The target surface covered by this 89-residue minibinder combines nonpolar side chains on strands and loops with polar and charged ones on helices. It belongs to ribosomal protein L35a from Hamiltosporidium.

Target sequence: MQAVTREYDALHRTCVPATFFSYKRSLRKIYPKYALLRLPCVNTREQASKYVGHAVVSMCKGIENKGRISKVHGNSGVVVCRFKKNLAPRDIGSEVFVRLYKVEENEVFND

Starting binder: GSSYYESLPYQAQVLIFDLLIGAVSREEALRQLRRLSRSPEARQRMKQFMTNVVSLVPAEKVERAIDIVAEVDPELGAFFRRELEKAQQ

Predicted complex (target, then binder):
């Protein structure tokens, strides 16, 4: 309990929190591999595009799950993020943390 | 969102983050700084955030942020400069 709270506090001190609010989807299909993140205070596609490539961390149940922002979604400050492990439906509405540095796909998705 | 994500201290942290990653134009950053520097709580959050992150980004990005911040708030810019210098020791 306290260790998880302390890790969340540390992430808030160095990162921008974003909300995981949905998976990417089409009319007939949901793509759990691709998480949609709402970036707070980001309102345009141009602003959101500067976040592409940045590392992201999810701390579900205190377990670090690394991710990377891959592209912009729409025109209102939403991005697509892929995590090493797909986020669970129960995590919808939870915070993830955007880091100040970029990573390459092989740095996140390779073992 | 929650009212926390609309708070001036949170907006100030995001502004500094955006300056460091290049996600905000100079003109927009100056506009936001003129507004946010009037709030003591937002100003304090900008100081705290820079202290926390100065060693995590290339010095060149921090120096560009210092120049922009100093145009609006010279004392805040001087604080950021001091934090950068401490991180380089």
């Amino acid at each position: 309990m306290q260790a998880v709270t302390r890790e969340y506090d540390a992430l808030h001190r160095t990162c921008v929190p974003a909300t995981f609010f949905s998976y990417k989807r089409s009319l007939r299909k949901i793509y759990p591999k691709y998480a949609l993140l709402r970036l707070p205070c980001v309102n345009t596609r141009e602003q959101a595009s500067k976040y592409v490539g940045h590392a992201v961390v999810s701390m579900c149940k205190g377990i670090e799950n690394k991710g990377r922002i891959s592209k912009v979604h729409g025109n209102s400050g939403v991005v697509v993020c892929r995590f090493k492990k797909n986020l669970a439906p129960r995590d919808i509405g939870s915070e993830v943390f955007v880091r100040l540095y970029k990573v390459e796909e092989n740095e996140v998705f390779n073992d | 969102g929650s009212s926390y994500y609309e708070s001036l201290p949170y907006q100030a942290q995001v502004l500094i983050f955006d300056l460091l990653i290049g996600a905000v134009s100079r003109e927009e950053a100056l506009r936001q700084l003129r507004r946010l520097s009037r709030s003591p709580e937002a100003r304090q959050r900008m100081k705290q955030f820079m202290t926390n992150v100065v060693s995590l980004v290339p010095a060149e990005k921090v120096e560009r942020a210092i120049d922009i911040v100093a145009e609006v708030d010279p004392e805040l810019g001087a604080f950021f400069r001091r934090e950068l210098e401490k991180a380089q020791q």

The binder meets this surface mainly through its first and third helices. All complexes here are modelled, so both structures and binding outcomes are predictions, not measurements.

## Step 1

Does A23G+N52G retain, exceed or fall short of the starting design's predicted binding?

It falls far short. Binder Ala23 rests against target Lys50, and binder Asn52 hydrogen-bonds to the backbone of target Arg13. The glycines hardly reach either partner, and either loss could be responsible.

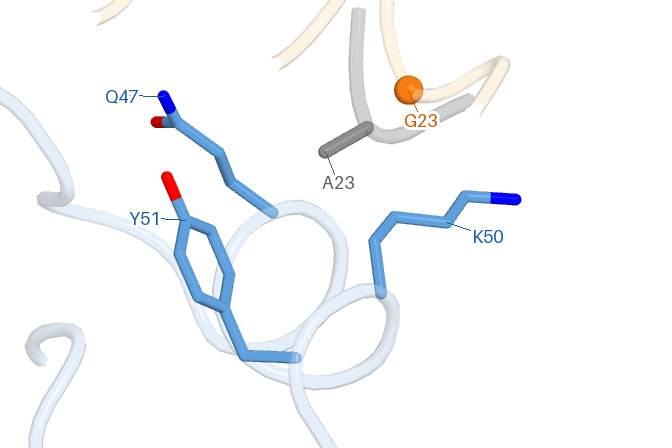
A23G near target Gln47, Lys50 and Tyr51, with the old side chain gray, the new orange and target residues blue. Each close-up shows one of several predicted models, with close polar atoms joined by dashes; a bond that most other predictions lack is treated as absent in the text.

## Step 2

Does E6N+Q13K enhance predicted binding?

Yes, and this becomes the running best. Binder Lys13 keeps glutamine's hydrogen bonds to the backbone of target His12 and Cys15, and takes over a contact with target Val16 from binder Val14. Binder loop position 6 has no steady partner before or after, but neither edit is tested alone.

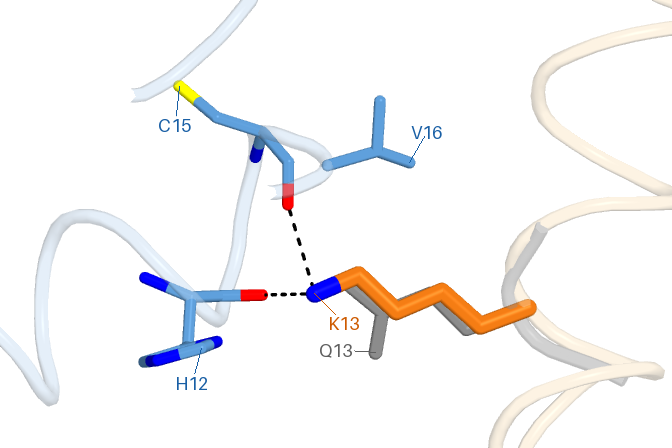
Q13K beside target His12, Cys15 and Val16.

## Step 3

How does V14F+F17H alter the modelled interaction?

It diminishes it. In the binder's first helix, Phe14 adds contacts with target Val16 and Pro40. Binder His17 gains a hydrogen bond to target Tyr51 but loses target Val98 and Arg99, which may outweigh the gains.

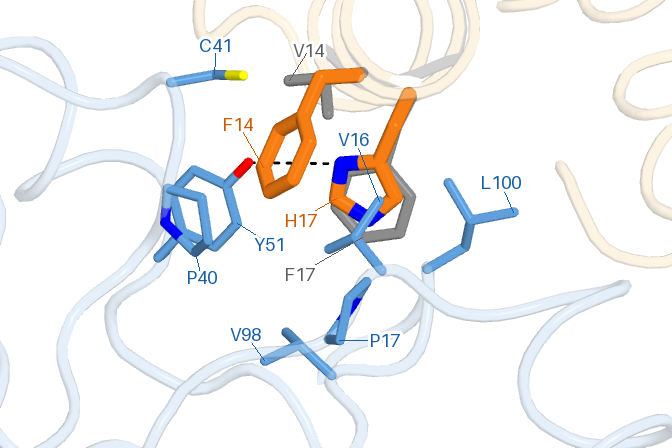
V14F+F17H among target Val16, Pro40, Tyr51 and Val98.

## Step 4

With G22Q+N52Q, would the predicted complex be more or less stable?

Less stable. Binder loop position 22 only grazes target Lys50 either way. Binder Gln52 still lies against target Arg13 but loses the backbone hydrogen bond, perhaps because its amide sits one carbon farther out.

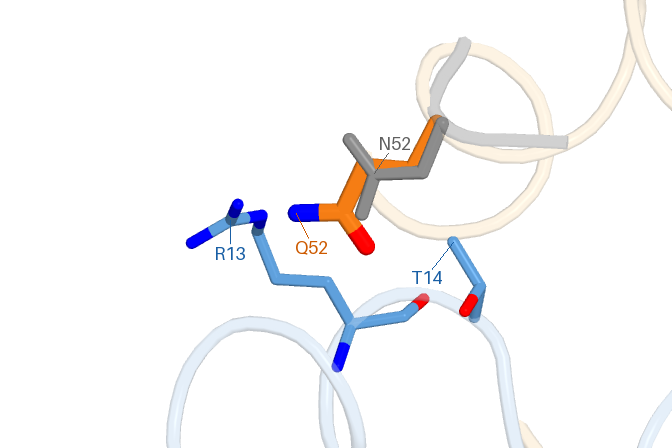
N52Q beside target Arg13 and Thr14.

## Step 5

Would you expect P9A to give a stronger or weaker binder?

Neither: predicted binding is comparable, and the edit is not kept. Position 9, in the binder's first helix, makes no lasting target contact as either residue.

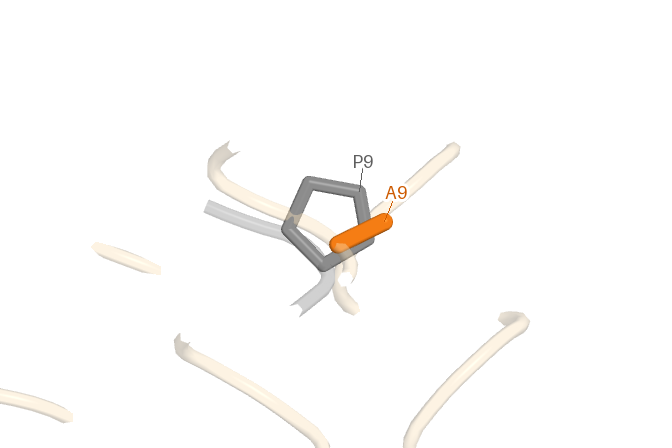
P9A, with no target residue close enough to draw.

## Step 6

True or false: V14L+I21W changes predicted binding very little.

False; it deteriorates sharply. Binder Leu14 trades target Cys41 for Val16, while binder Trp21 leaves target Tyr51 for Leu100 and Tyr101. Despite a new hydrogen bond to the target's Leu100 backbone, the bulky ring may unsettle the first helix, since binder Asp18 loses its bond to target Gln47.

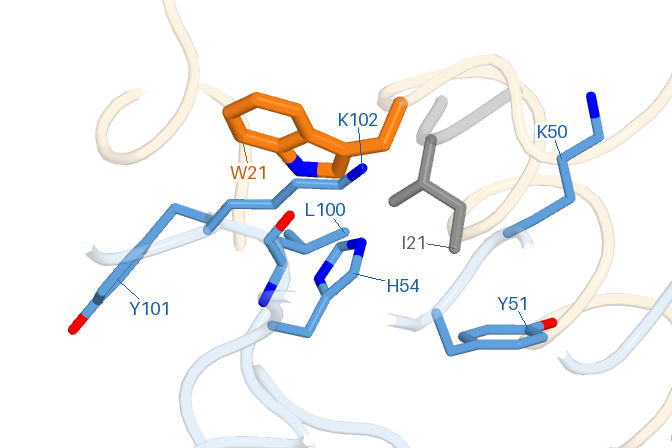
I21W among target Tyr51, His54, Leu100 and Tyr101.

## Step 7

Does Y5A+K13Y retain, exceed or fall short of the running best's predicted binding?

It roughly retains it, and is not adopted. Binder Ala5 gives up target Pro17, Pro40 and a hydrogen bond to Glu95. Binder Tyr13 keeps target Val16 but loses both backbone bonds. With only a contact between binder Val14 and target Pro40 gained, the contacts do not explain this tolerance.

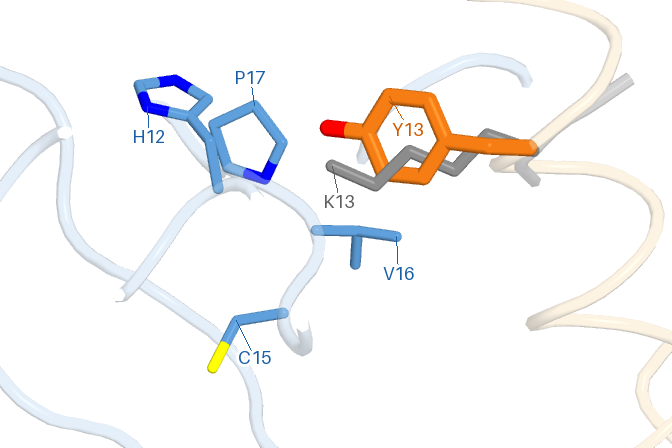
K13Y near target His12, Cys15, Val16 and Pro17.

## Step 8

Does V53Y enhance computed binding?

No, it greatly reduces it. In the binder's third helix, tyrosine touches target Thr14 and Leu100 as valine does, but binder Phe49 loses target Arg13 and Thr14. The larger side chain probably crowds its neighbour off the surface.

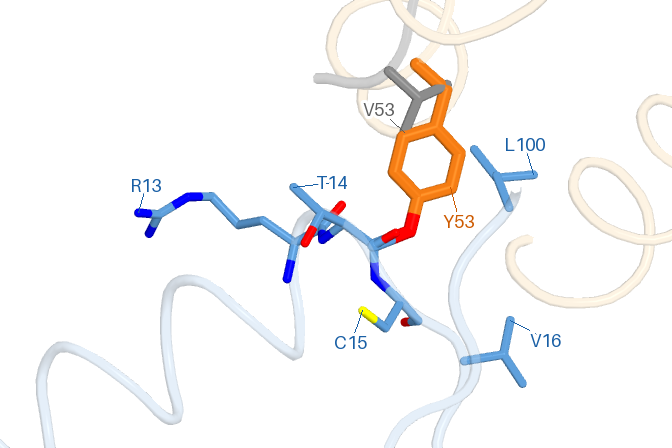
V53Y near target Arg13, Thr14 and Leu100.

## Step 9

How does F17H alone alter the predicted interaction?

It greatly diminishes it. Binder Phe17 nestles among target Val16, Tyr51, Val98, Arg99 and Leu100. Histidine loses the target's Val98 and Arg99, suggesting that a smaller, more polar ring fills this largely nonpolar site poorly.

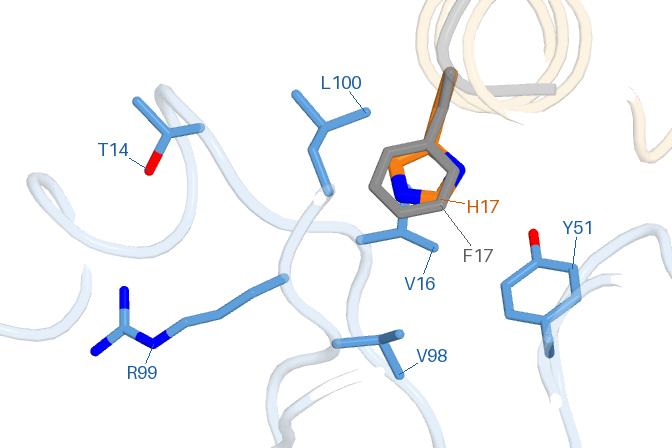
F17H among target Val16, Tyr51, Val98, Arg99 and Leu100.

## Step 10

If A23Q+L56E goes in, is the modelled complex more or less stable?

Less stable. Binder Gln23 gains contacts, including a hydrogen bond to the backbone of target Cys41, but binder Asp18 loses its bond to target Gln47. In the binder's third helix, charged Glu56 only brushes target Thr14, where leucine sits snugly. Either loss could offset the gains.

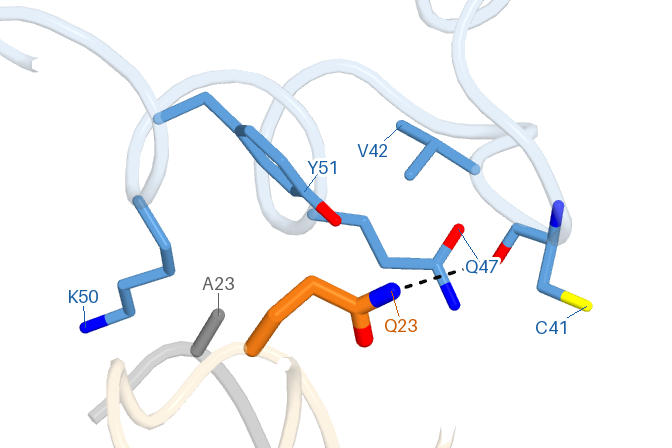
A23Q near target Cys41, Val42, Gln47, Lys50 and Tyr51.

## Step 11

Would V14I+F49M make a stronger or weaker binder?

Weaker, by prediction. Binder Ile14 adds target Val16 and Pro40, but flexible binder Met49 scarcely reaches target Arg13 and Thr14, which phenylalanine covers. Losing that ring may be the cost, though binder Asp18 also loses its bond to target Gln47.

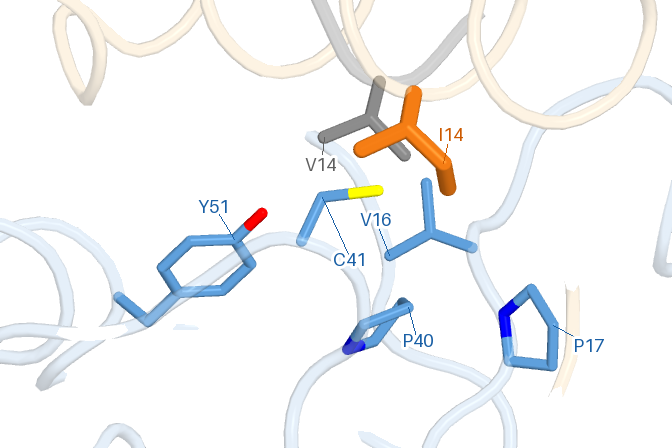
V14I near target Val16, Pro40 and Cys41.

## Step 12

True or false: K13I+F17M changes computed binding very little.

False; it deteriorates. The side chain of binder Ile13 cannot hydrogen-bond to target His12 and Cys15, and binder Met17 misses target Val98 and Arg99. Steps 7 and 9 point toward the missing ring as the likelier cause, without proving it.

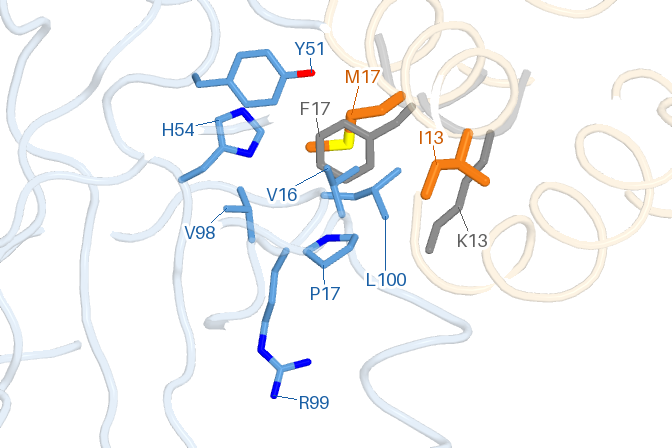
K13I+F17M near target Val16, Pro17, Tyr51, Val98 and Arg99.

## Step 13

Does Y10L retain, exceed or fall short of the running best's predicted binding?

It exceeds it, and is carried forward with E6N+Q13K. In the binder's first helix, Tyr10 touches target Pro17, whereas leucine reaches target Pro40 too. Binder Asn6 and Gln11 now meet target Cys41, although binder Tyr5 loses target Pro40 and Glu95. A smaller nonpolar side chain plausibly settles better against the two prolines.

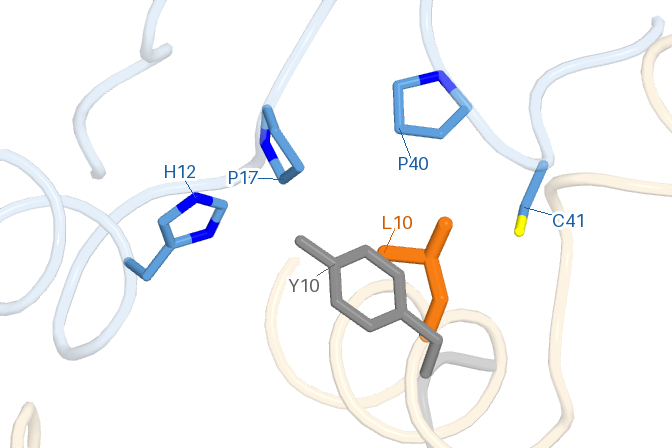
Y10L near target Pro17, Pro40 and Cys41.

## Step 14

Does F17Y+A23S enhance modelled binding?

No, it reduces it. Binder Tyr17 hydrogen-bonds to the backbone of target Arg99 but loses target Val98, and binder Leu10 slips off target Pro40. Binder Ser23 keeps alanine's contact with target Lys50. The tyrosine hydroxyl may fit poorly, though its effect is not isolated.

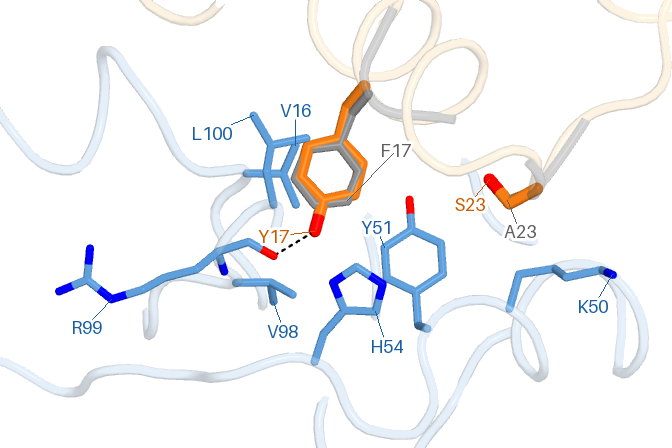
F17Y+A23S near target Lys50, Val98 and Arg99.

## Step 15

How does V14F alone alter the predicted interaction?

It leaves it about the same, so valine stays. Binder Val14 already touches target Val16, Pro40 and Cys41. Phenylalanine extends to target Pro17, Leu39 and Val42, yet the wider footprint brings no clear benefit, a result the contacts do not explain.

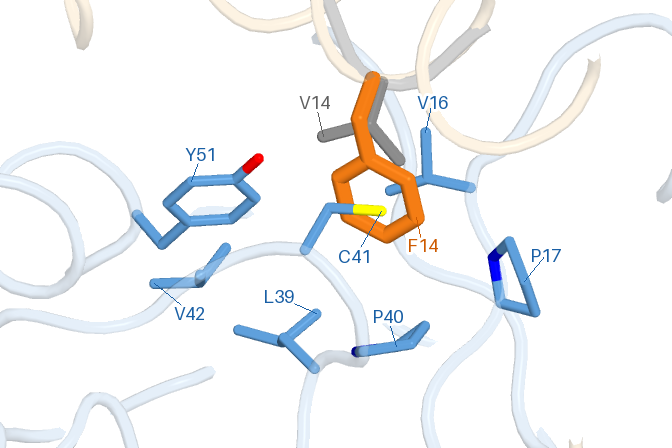
V14F among target Val16, Pro17, Leu39, Pro40, Cys41 and Val42.

## Step 16

With Q11M, would the computed complex be more or less stable?

About equally stable, and the running best stands. Either side chain reaches from the binder's first helix to target Cys41, suggesting that this contact does not need an amide. Binder Asn6 loses its contact with that cysteine at little apparent cost.

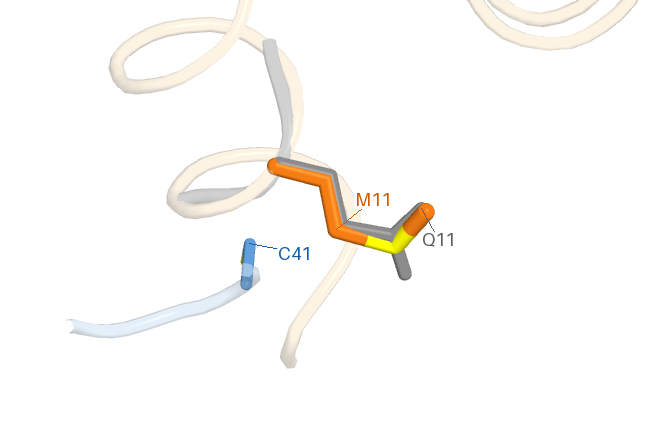
Q11M beside target Cys41.

## Step 17

Would you call the F17Y+A23V variant a stronger or weaker binder?

Much weaker, as modelled. Binder Tyr17 again trades target Val98 for a bond to the Arg99 backbone, and binder Val23 still meets target Lys50. Binder Asp18, Leu20 and Ile21 lose their links to target Gln47, Leu100 and Tyr51, respectively. Comparison with step 14 suggests that, alongside tyrosine, branched valine disturbs this region more than serine does.

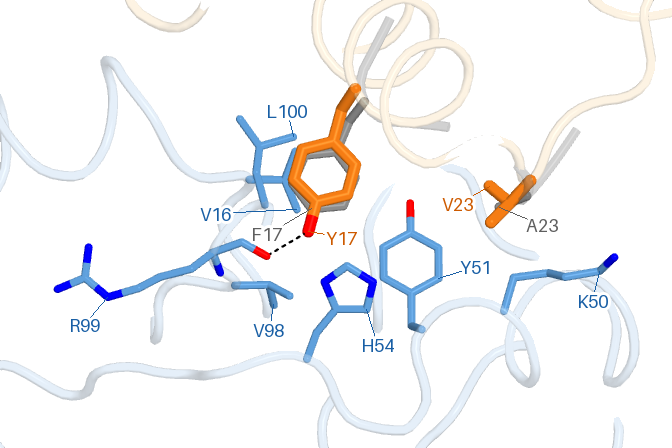
F17Y+A23V near target Lys50, Tyr51, Val98, Arg99 and Leu100.

## What the target wants

The best design carries E6N+Q13K+Y10L and is predicted to bind far better than the start, with a confidently modelled interface.

Final binder: GSSYYNSLPLQAKVLIFDLLIGAVSREEALRQLRRLSRSPEARQRMKQFMTNVVSLVPAEKVERAIDIVAEVDPELGAFFRRELEKAQQ

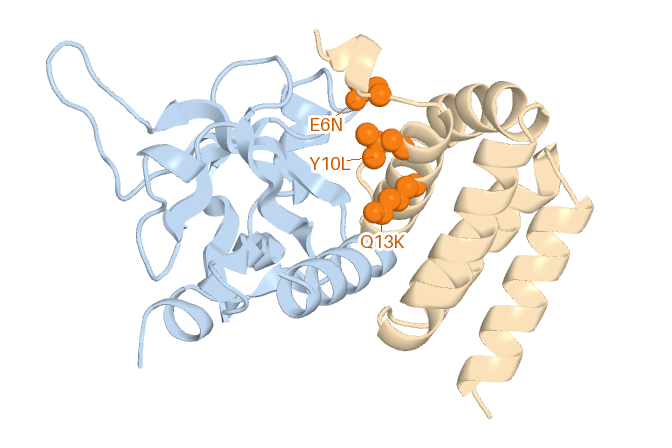
The final complex, with the target pale blue, the binder pale orange and the side chains changed by E6N+Q13K+Y10L as orange spheres.

On the binder's first helix, the predictions favor phenylalanine at 17, in the site around target Val98, and leucine at 10, against target Pro17 and Pro40. Binder Lys13 and Asp18 supply hydrogen bonds, although those from position 13 appear dispensable. Valine suffices at binder position 14, and positions 9 and 11 tolerate the replacements tried.

On the binder's third helix, they favor compact Val53 against target Thr14 and Leu100. Paired edits also suggest keeping binder Phe49, Asn52 and Leu56 over target Arg13 and Thr14, binder Ile21 against target Tyr51 and His54, and small binder Ala23 beside target Lys50.

The predictions argue against histidine at binder position 17 and tyrosine at 53 and, less directly, against methionine or tyrosine at 17 and tryptophan at 21. They favor preserving close nonpolar packing over adding bulk or hydrogen bonds that displace it.